# Mutational analysis of a minibinder against a polymerase/histidinol phosphatase domain

The surface covered by the binder consisted of a largely hydrophobic helical face, bordered by loops carrying acidic and basic side chains. It belonged to a polymerase/histidinol phosphatase N-terminal domain-containing protein from Eubacteriales, and a 71-residue minibinder lay across it with its second and third helices. All structures and effects described here were predicted by computation, and none was checked in the laboratory.

Target sequence: MDLKAFAVDLHIHSCLSPCGDLDMTPNNIVNMSLLKGLDAIAVADHNSGRNLPAVAKVARKSGLTLVPGIEVNTKEEIHALAYFNRVEDAMELGEHLYKKLPDIKNDEKLFGQQLELNEFDEESGKVDKLLINAVDITINRLDELVKGLGGIIVPAHIDRRSFSIVSNLGFIPDELDIKTVELSSMYKKGQNPLIDMIAAKYRILRSSDAHYLHQILEREFFMHLDENTPEAIIGKLKEGKQKAEDL

Starting binder sequence: MSREEARRFFTELFARLDKKDLRKLVREFLREFAEEYVRLRAEGERSRRAEEALKELFDVIMDAFIERMRE

Predicted complex (target, then binder):
């Protein structure tokens, strides 16, 4: 099969994330992504997938591909994106993480609201525990859980000075068998020689880390796939760096 | 209507709405624009000018919305 170029943004926060804008609703995210000309997105809220069912329903109705995701904050305070073929698998991880989150209530004035919405952008609930805390799970254990659910982890924004595997560990451990890493969309080769050296070993994912609607990517990052499906996207992330195909 | 005239129009309109009503209105704009954009894009080159005009109008509306919500 011939590979085609698909415009993607695989790191978007909904209004479930306390730092996410209130307008990051299931419908607004999907409609903005379509207007930006994206072929596929991933919503990856902090430590939870509770808005994924609503986003998935809206995306399916609109013909936009959704890769279910969660941005996990591990015990080491490393952000790792977890991607899944199915919403159900992301929800299973999300509930496991919720049990391992510190039992600390969200304070909306300090952190923002953690809104659970339905497919009509109607509030169906709020998440009680503060979602941005480090979960009592190591990155190694997370990798095991995600792989067991048929998914993959991608270390998030390795160029960042905090909450990245590089900033907190100084390297990417070999035992994790990482294939793909995320660089911030604003990162430019040459800014940090250590990051450039590390990134050269992996497939590079670039994403918005959007918390506001306008931050969702334009058609500026592409994946070459035989079809526009979560399975094909995750398959490419699992293959990692094959050739110089991402120039 | 020029881009600057459109921006001024929406900026003034949005200033008169409370934020709750504005969010509701912009959500409807997003839905309608997304439906039309997808249709025009599927028509390819024949509808290229219309597609570009719709995107430009949408960008103006979103800029005005963002500005209002920062207030």
């Amino acid at each position: 099969m011939d590979l085609k170029a698909f415009a993607v943004d695989l790191h978007i926060h909904s209004c479930l994330s306390p730092c996410g804008d209130l307008d990051m609703t299931p419908n607004n995210i999907v409609n903005m992504s379509l207007l930006k000309g994206l072929d596929a997105i991933a919503v990856a809220d902090h430590n939870s997938g509770r808005n994924l069912p609503a986003v998935a329903k809206v995306a399916r109705k609109s013909g936009l591909t959704l890769v279910p995701g969660i941005e996990v904050n591990t015990k080491e305070e490393i952000h790792a994106l977890a991607y899944f073929n199915r919403v159900e698998d992301a929800m299973e991880l999300g509930e496991h993480l919720y049990k391992k989150l510190p039992d600390i209530k969200n304070d909306e004035k300090l952190f923002g609201q953690q809104l659970e919405l339905n497919e009509f952008d109607e509030e169906s609930g709020k998440v009680d525990k503060l979602l941005i805390n480090a979960v009592d799970i190591t990155i190694n254990r997370l990798d095991e859980l995600v792989k067991g659910l048929g998914g993959i982890i991608v270390p998030a924004h390795i160029d960042r000075r905090s909450f990245s595997i590089v900033s907190n560990l100084g390297f990417i451990p070999d035992e994790l068998d990482i294939k793909t890493v995320e660089l911030s969309s604003m990162y430019k080769k040459g800014q940090n020689p250590l990051i450039d050296m590390i990134a050269a070993k992996y497939r590079i994912l670039r994403s918005s880390d959007a918390h506001y609607l306008h931050q969702i990517l334009e058609r500026e990052f592409f994946m070459h796939l035989d079809e526009n499906t979560p399975e094909a996207i995750i398959g490419k992330l699992k293959e990692g760096k094959q050739k110089a195909e991402d120039l | 209507m020029s881009r600057e005239e459109a921006r001024r129009f929406f900026t003034e309109l949005f200033a008169r709405l409370d934020k709750k009503d504005l969010r509701k209105l912009v959500r409807e704009f997003l839905r309608e624009f997304a439906e039309e954009y997808v249709r025009l894009r599927a028509e390819g080159e024949r509808s290229r000018r219309a597609e570009e005009a719709l995107k430009e109008l949408f960008d103006v509306i979103m800029d005005a919305f963002i500005e209002r919500m920062r207030e």

In the starting model, binder residues Leu30, Phe33, Ala34, Tyr37, Val38, Phe58 and Met62 covered the target helix running from Asn28 to Leu35. On one flank, the binder's Arg23 and Phe65 met the target's Asp23, and on another its Lys55 paired with the target's Glu218. Each mutant was made from, and compared with, the best design up to that point, called the baseline.

## The central helix and the Asp23 loop

Arg31Met was predicted to weaken binding severely. The binder's Arg31, on helix 2, had only grazed the target's Asn31, yet with methionine there the complex could not be modelled with confidence. So marginal a contact did not explain the loss, and the starting design remained the baseline.

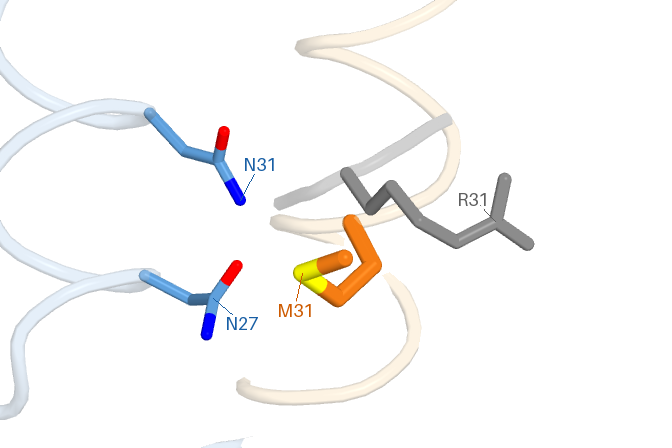
Arg31Met near target Asn27 and Asn31, with the old side chain in gray, the new one in orange and target residues in blue. Throughout, dashed lines are the polar contacts of just the one model drawn; a bond that most other predictions lack is treated as absent in the text.

Phe65His gave a much better predicted binder. On helix 3, phenylalanine had rested against the target's Asp23, whereas histidine formed a hydrogen bond with it. A carboxylate gains little from a nonpolar neighbour, so a ring able to donate a hydrogen bond probably suited this site better. Elsewhere, the binder's Arg23 gained contact with target Leu22, and its Lys55 hydrogen-bonded to the backbone of target Leu35. This mutant became the baseline.

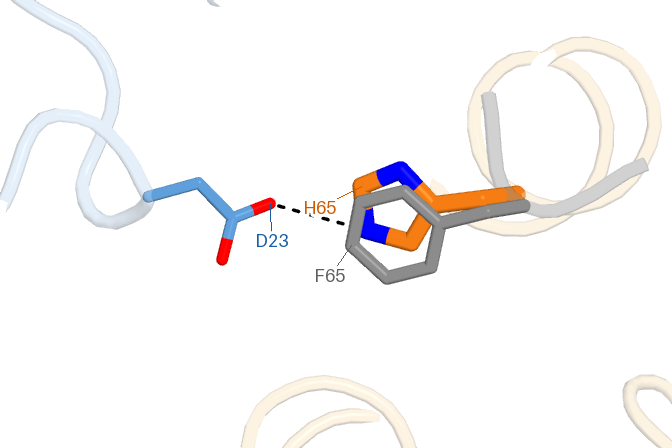
Phe65His beside the target's Asp23.

Leu30Ala, in contrast, was a far poorer predicted binder and was discarded. Leucine had reached from helix 2 to the target's Asn28 and Met32, and no reliable binding mode was found without it. Shortening the side chain to a methyl group presumably left a gap in the hydrophobic centre of the interface.

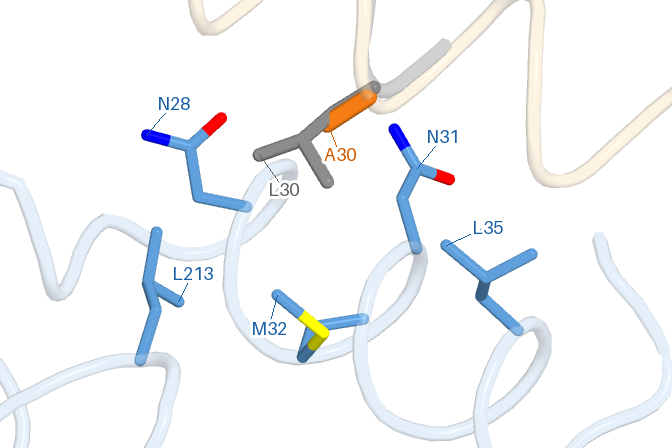
Leu30Ala facing target Asn28, Asn31, Met32, Leu35 and Leu213.

With Arg23Asn, predicted binding again weakened sharply. The binder's Arg23, on helix 2, had formed salt bridges with the target's Asp21 and Asp23 while lying against Leu22 and Asp23. The asparagine mutant could not be placed confidently on the target. Being short and neutral, asparagine probably supplied neither the reach nor the charge that this acidic loop called for.

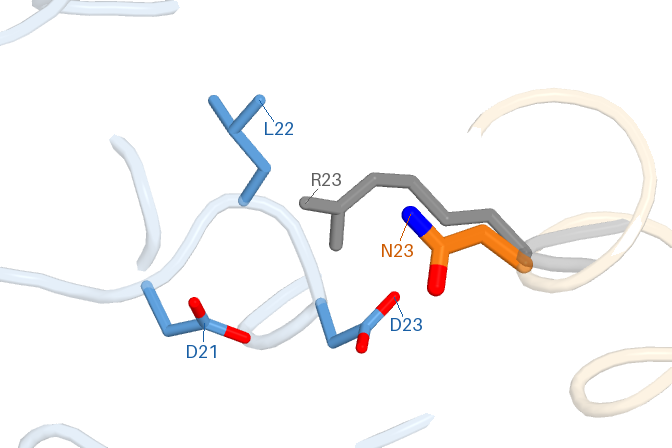
Arg23Asn, superimposed on the earlier design's pose, with target Asp21, Leu22 and Asp23.

The longer amide introduced by Arg23Gln also made a much poorer predicted binder. Glutamine still touched the target's Asp23 and hydrogen-bonded to it, but both salt bridges and the contact with Leu22 were gone. A neutral hydrogen bond thus appeared to be an inadequate substitute for a positive charge shared between two carboxylates, and Arg23 was retained.

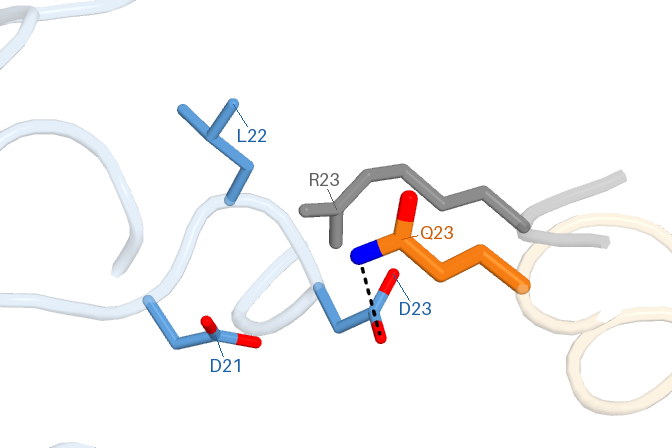
Arg23Gln next to target Asp21, Leu22 and Asp23.

## Contacts along binder helix 3

Lys55Arg + Glu56Gly was predicted to strengthen binding. Lys55 had lain against the target's Leu35 and hydrogen-bonded to its backbone. Arginine instead formed a salt bridge with target Glu218, although it also approached the like charge of target Lys36. Position 56 made no lasting contact with the target as either glutamate or glycine, while the binder's Leu30 gained a contact with target Asn31. Because the mutations arrived together, this comparison could not assign the improvement to either, and both entered the baseline.

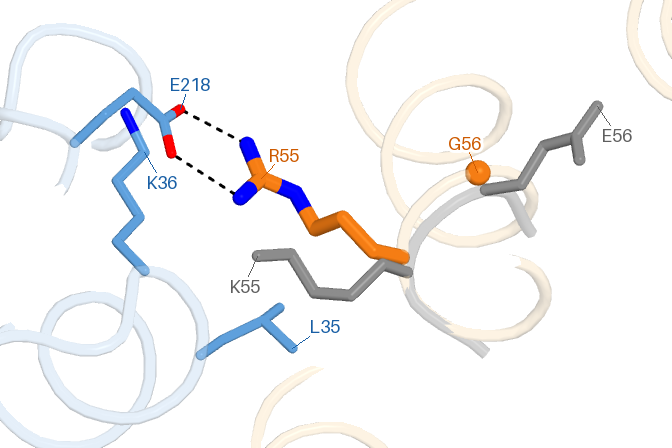
Lys55Arg + Glu56Gly, shown with target Leu35, Lys36 and Glu218.

His65Gly produced a far poorer predicted binder and was not kept. It removed the side chain that had hydrogen-bonded to the target's Asp23, and the modelled complex became uncertain. The result was consistent with a need for a polar partner here, although glycine also removes bulk and tends to destabilise helices, so the hydrogen bond may not have been the only cause.

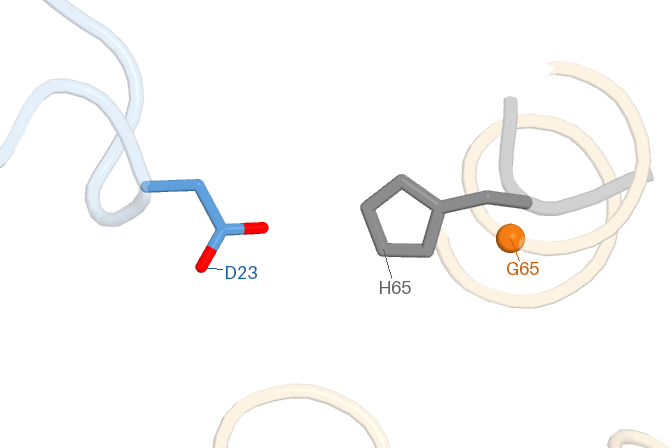
His65Gly opposite the target's Asp23.

A better predicted binder resulted from Met62Leu. Methionine had contacted only the target's Met32, whereas leucine touched both Met32 and His214. The binder's Tyr37 also gained contact with target Gly37, and its Arg55 with target Lys36. The branched, less flexible leucine may have filled the space between the two target residues more snugly, and it was carried forward in the new baseline.

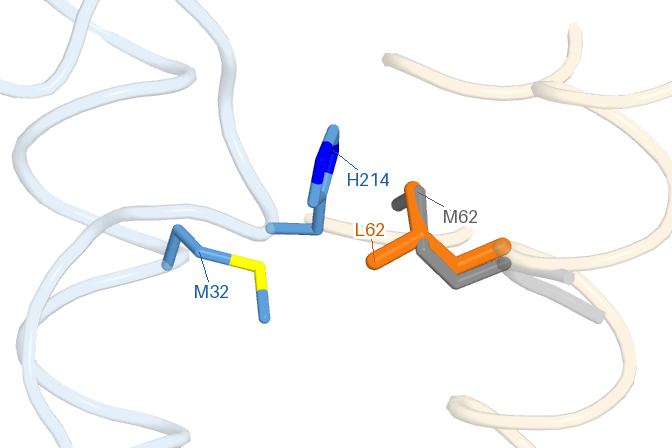
Met62Leu alongside target Met32 and His214.

## The rim of binder helix 2

Arg27Ser + Arg46Glu left predicted binding essentially unchanged. The binder's Arg27 had rested against the target's Asn28 and Asp121, and serine exchanged these contacts for a hydrogen bond to Asn28. Position 46, in a binder loop, had no persistent target contact with either charge. Neither arginine seemed essential, although opposing effects could not be excluded, and the pair was not adopted.

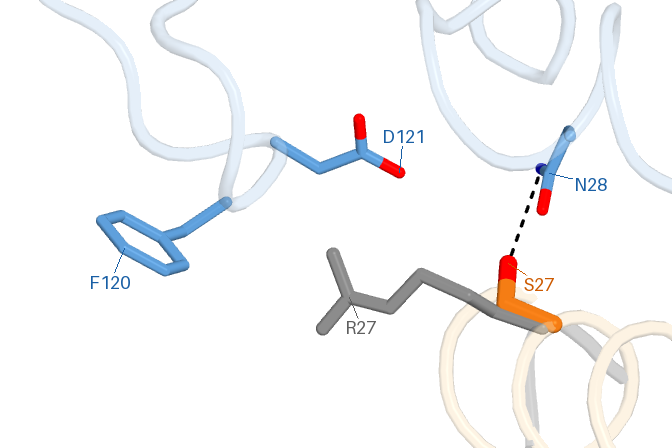
Arg27Ser near target Asn28, Phe120 and Asp121.

Arg31Gln + Val60Ile was likewise neither a better nor a poorer predicted binder, so the baseline stood. Glutamine brushed the target's Asn31 as lightly as arginine had, and position 60, on helix 3, made no stable contact before or after. The contrast with Arg31Met might have reflected a preference for polar residues at this edge, but methionine had been tested in an earlier design.

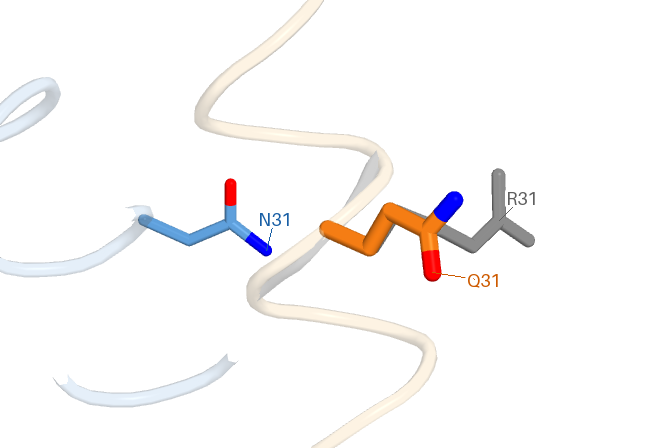
Arg31Gln beside the target's Asn31.

Lys20Arg had no appreciable effect on predicted binding and was left out. Neither side chain at this helix 2 position engaged the target consistently, and the exchange preserved the charge. The contact between binder Tyr37 and target Gly37 disappeared without evident cost, suggesting that it contributed little.

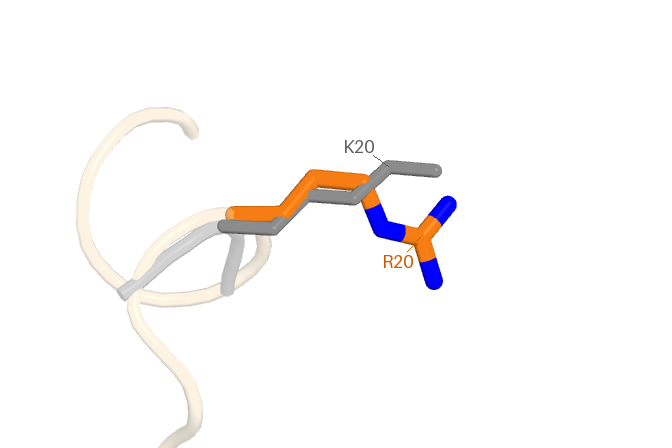
Lys20Arg, with no target residue close enough to be drawn.

## Charged partners of Glu218 and the Asp23 loop

The reversion Arg55Lys was predicted to bind about as well as the baseline. Lysine kept the contact with target Leu35 and the salt bridge to Glu218, while no longer crowding Lys36. Either basic residue therefore seemed adequate, which cast doubt on arginine as the source of the earlier gain from Lys55Arg + Glu56Gly. Gly56 may have contributed, but it was never introduced alone. Arg55 stayed in the baseline.

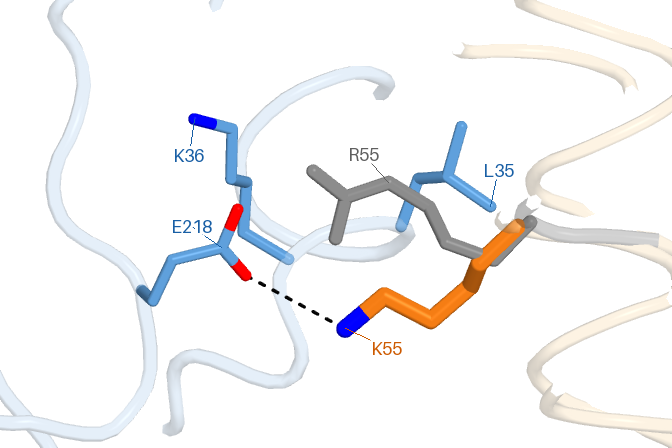
Arg55Lys among target Leu35, Lys36 and Glu218.

Reversing a charge through Arg23Glu was predicted to weaken binding drastically. In place of an arginine bridging the target's Asp21 and Asp23, the binder presented another carboxylate, and no dependable complex emerged. Repulsion was a likely factor, but the large losses with both neutral amides suggested that removing arginine was damaging in itself.

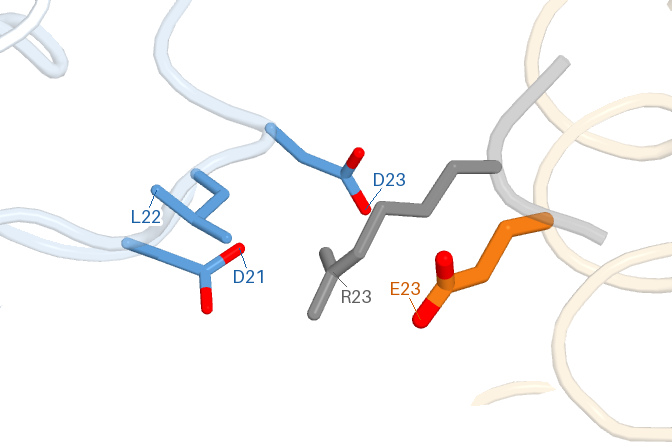
Arg23Glu facing target Asp21, Leu22 and Asp23.

Arg55Asp was a poorer predicted binder, though by a smaller margin, and was also rejected. Arginine had lain along the target's Leu35 and Lys36 and paired with Glu218, whereas aspartate made only a glancing contact with Leu35. Together with the tolerance of lysine, this pointed to the value of a long, positively charged side chain, which can cover the leucine and still reach the glutamate.

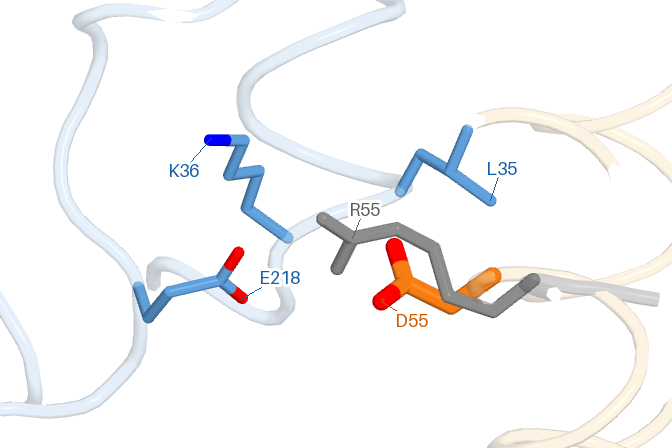
Arg55Asp with target Leu35, Lys36 and Glu218.

## The periphery of the two helices

Ala64Val made little difference to predicted binding and was not retained. Although it adjoined His65 on binder helix 3, position 64 had no regular contact with the target as either residue, so the added hydrophobic bulk apparently had no target surface to cover.

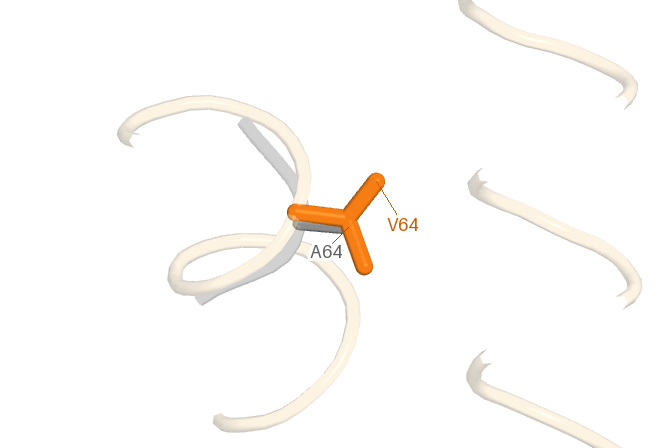
Ala64Val, which had no target residue near enough to show.

Predicted binding was similarly indifferent to Leu54Asn, and the baseline was kept. Leucine at this helix 3 position had made no sustained target contact, and asparagine only skimmed the target's Leu35. Unlike Leu30, this leucine lay outside the packed interface, which probably explained why it could be replaced.

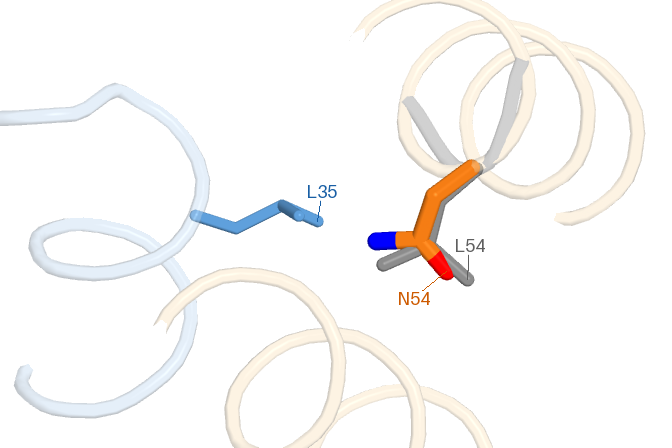
Leu54Asn near the target's Leu35.

Arg31Gln on its own neither strengthened nor weakened predicted binding noticeably, and it was not adopted. Both side chains made only slight contact with the target's Asn31. The positive charge therefore appeared dispensable in this baseline, and the large loss with methionine remained unexplained by the contacts.

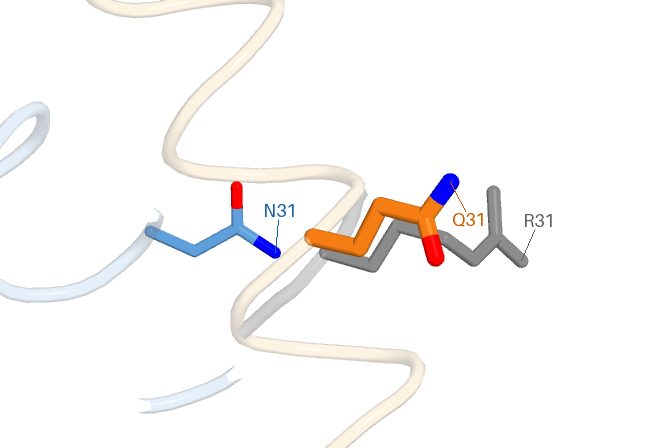
Arg31Gln alongside the target's Asn31.

## The interface as a whole

The best design carried Lys55Arg + Glu56Gly + Met62Leu + Phe65His. It was a far better predicted binder than the starting design, and its interface was modelled with confidence.

Final binder sequence: MSREEARRFFTELFARLDKKDLRKLVREFLREFAEEYVRLRAEGERSRRAEEALRGLFDVILDAHIERMRE

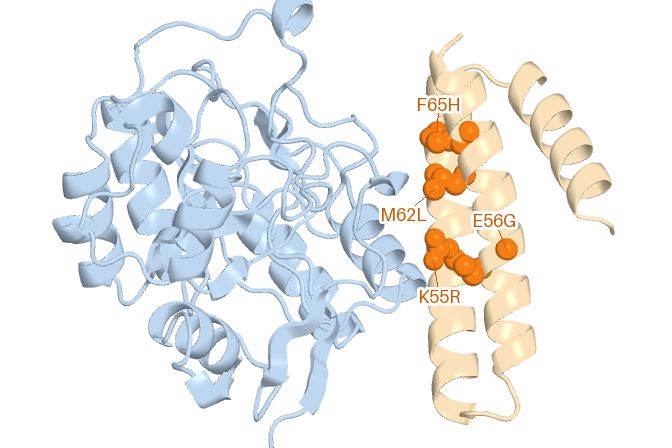
The final complex, with the target in pale blue, the binder in pale orange and the side chains that differ from the start as orange spheres.

The predictions favored a hydrophobic centre flanked by polar partners for the target's carboxylates. In the centre, binder position 30 needed the bulk of leucine against the target helix bearing Met32 and Leu35, and leucine was preferred to methionine at position 62, between target Met32 and His214. The binder's Phe33, Ala34, Tyr37, Val38, Phe58 and Ile66 completed this surface but were not varied.

On the flanks, the models favored arginine at binder position 23 to bridge target Asp21 and Asp23, histidine at 65 to hydrogen-bond to Asp23, and either arginine or lysine at 55 to reach Glu218. They argued against neutral amides at 23, acidic residues at 23 or 55, alanine at 30, glycine or phenylalanine at 65 and, for unclear reasons, methionine at 31. The substitutions tried at binder positions 20, 27, 46, 54, 60 and 64 were tolerated but brought no predicted gain.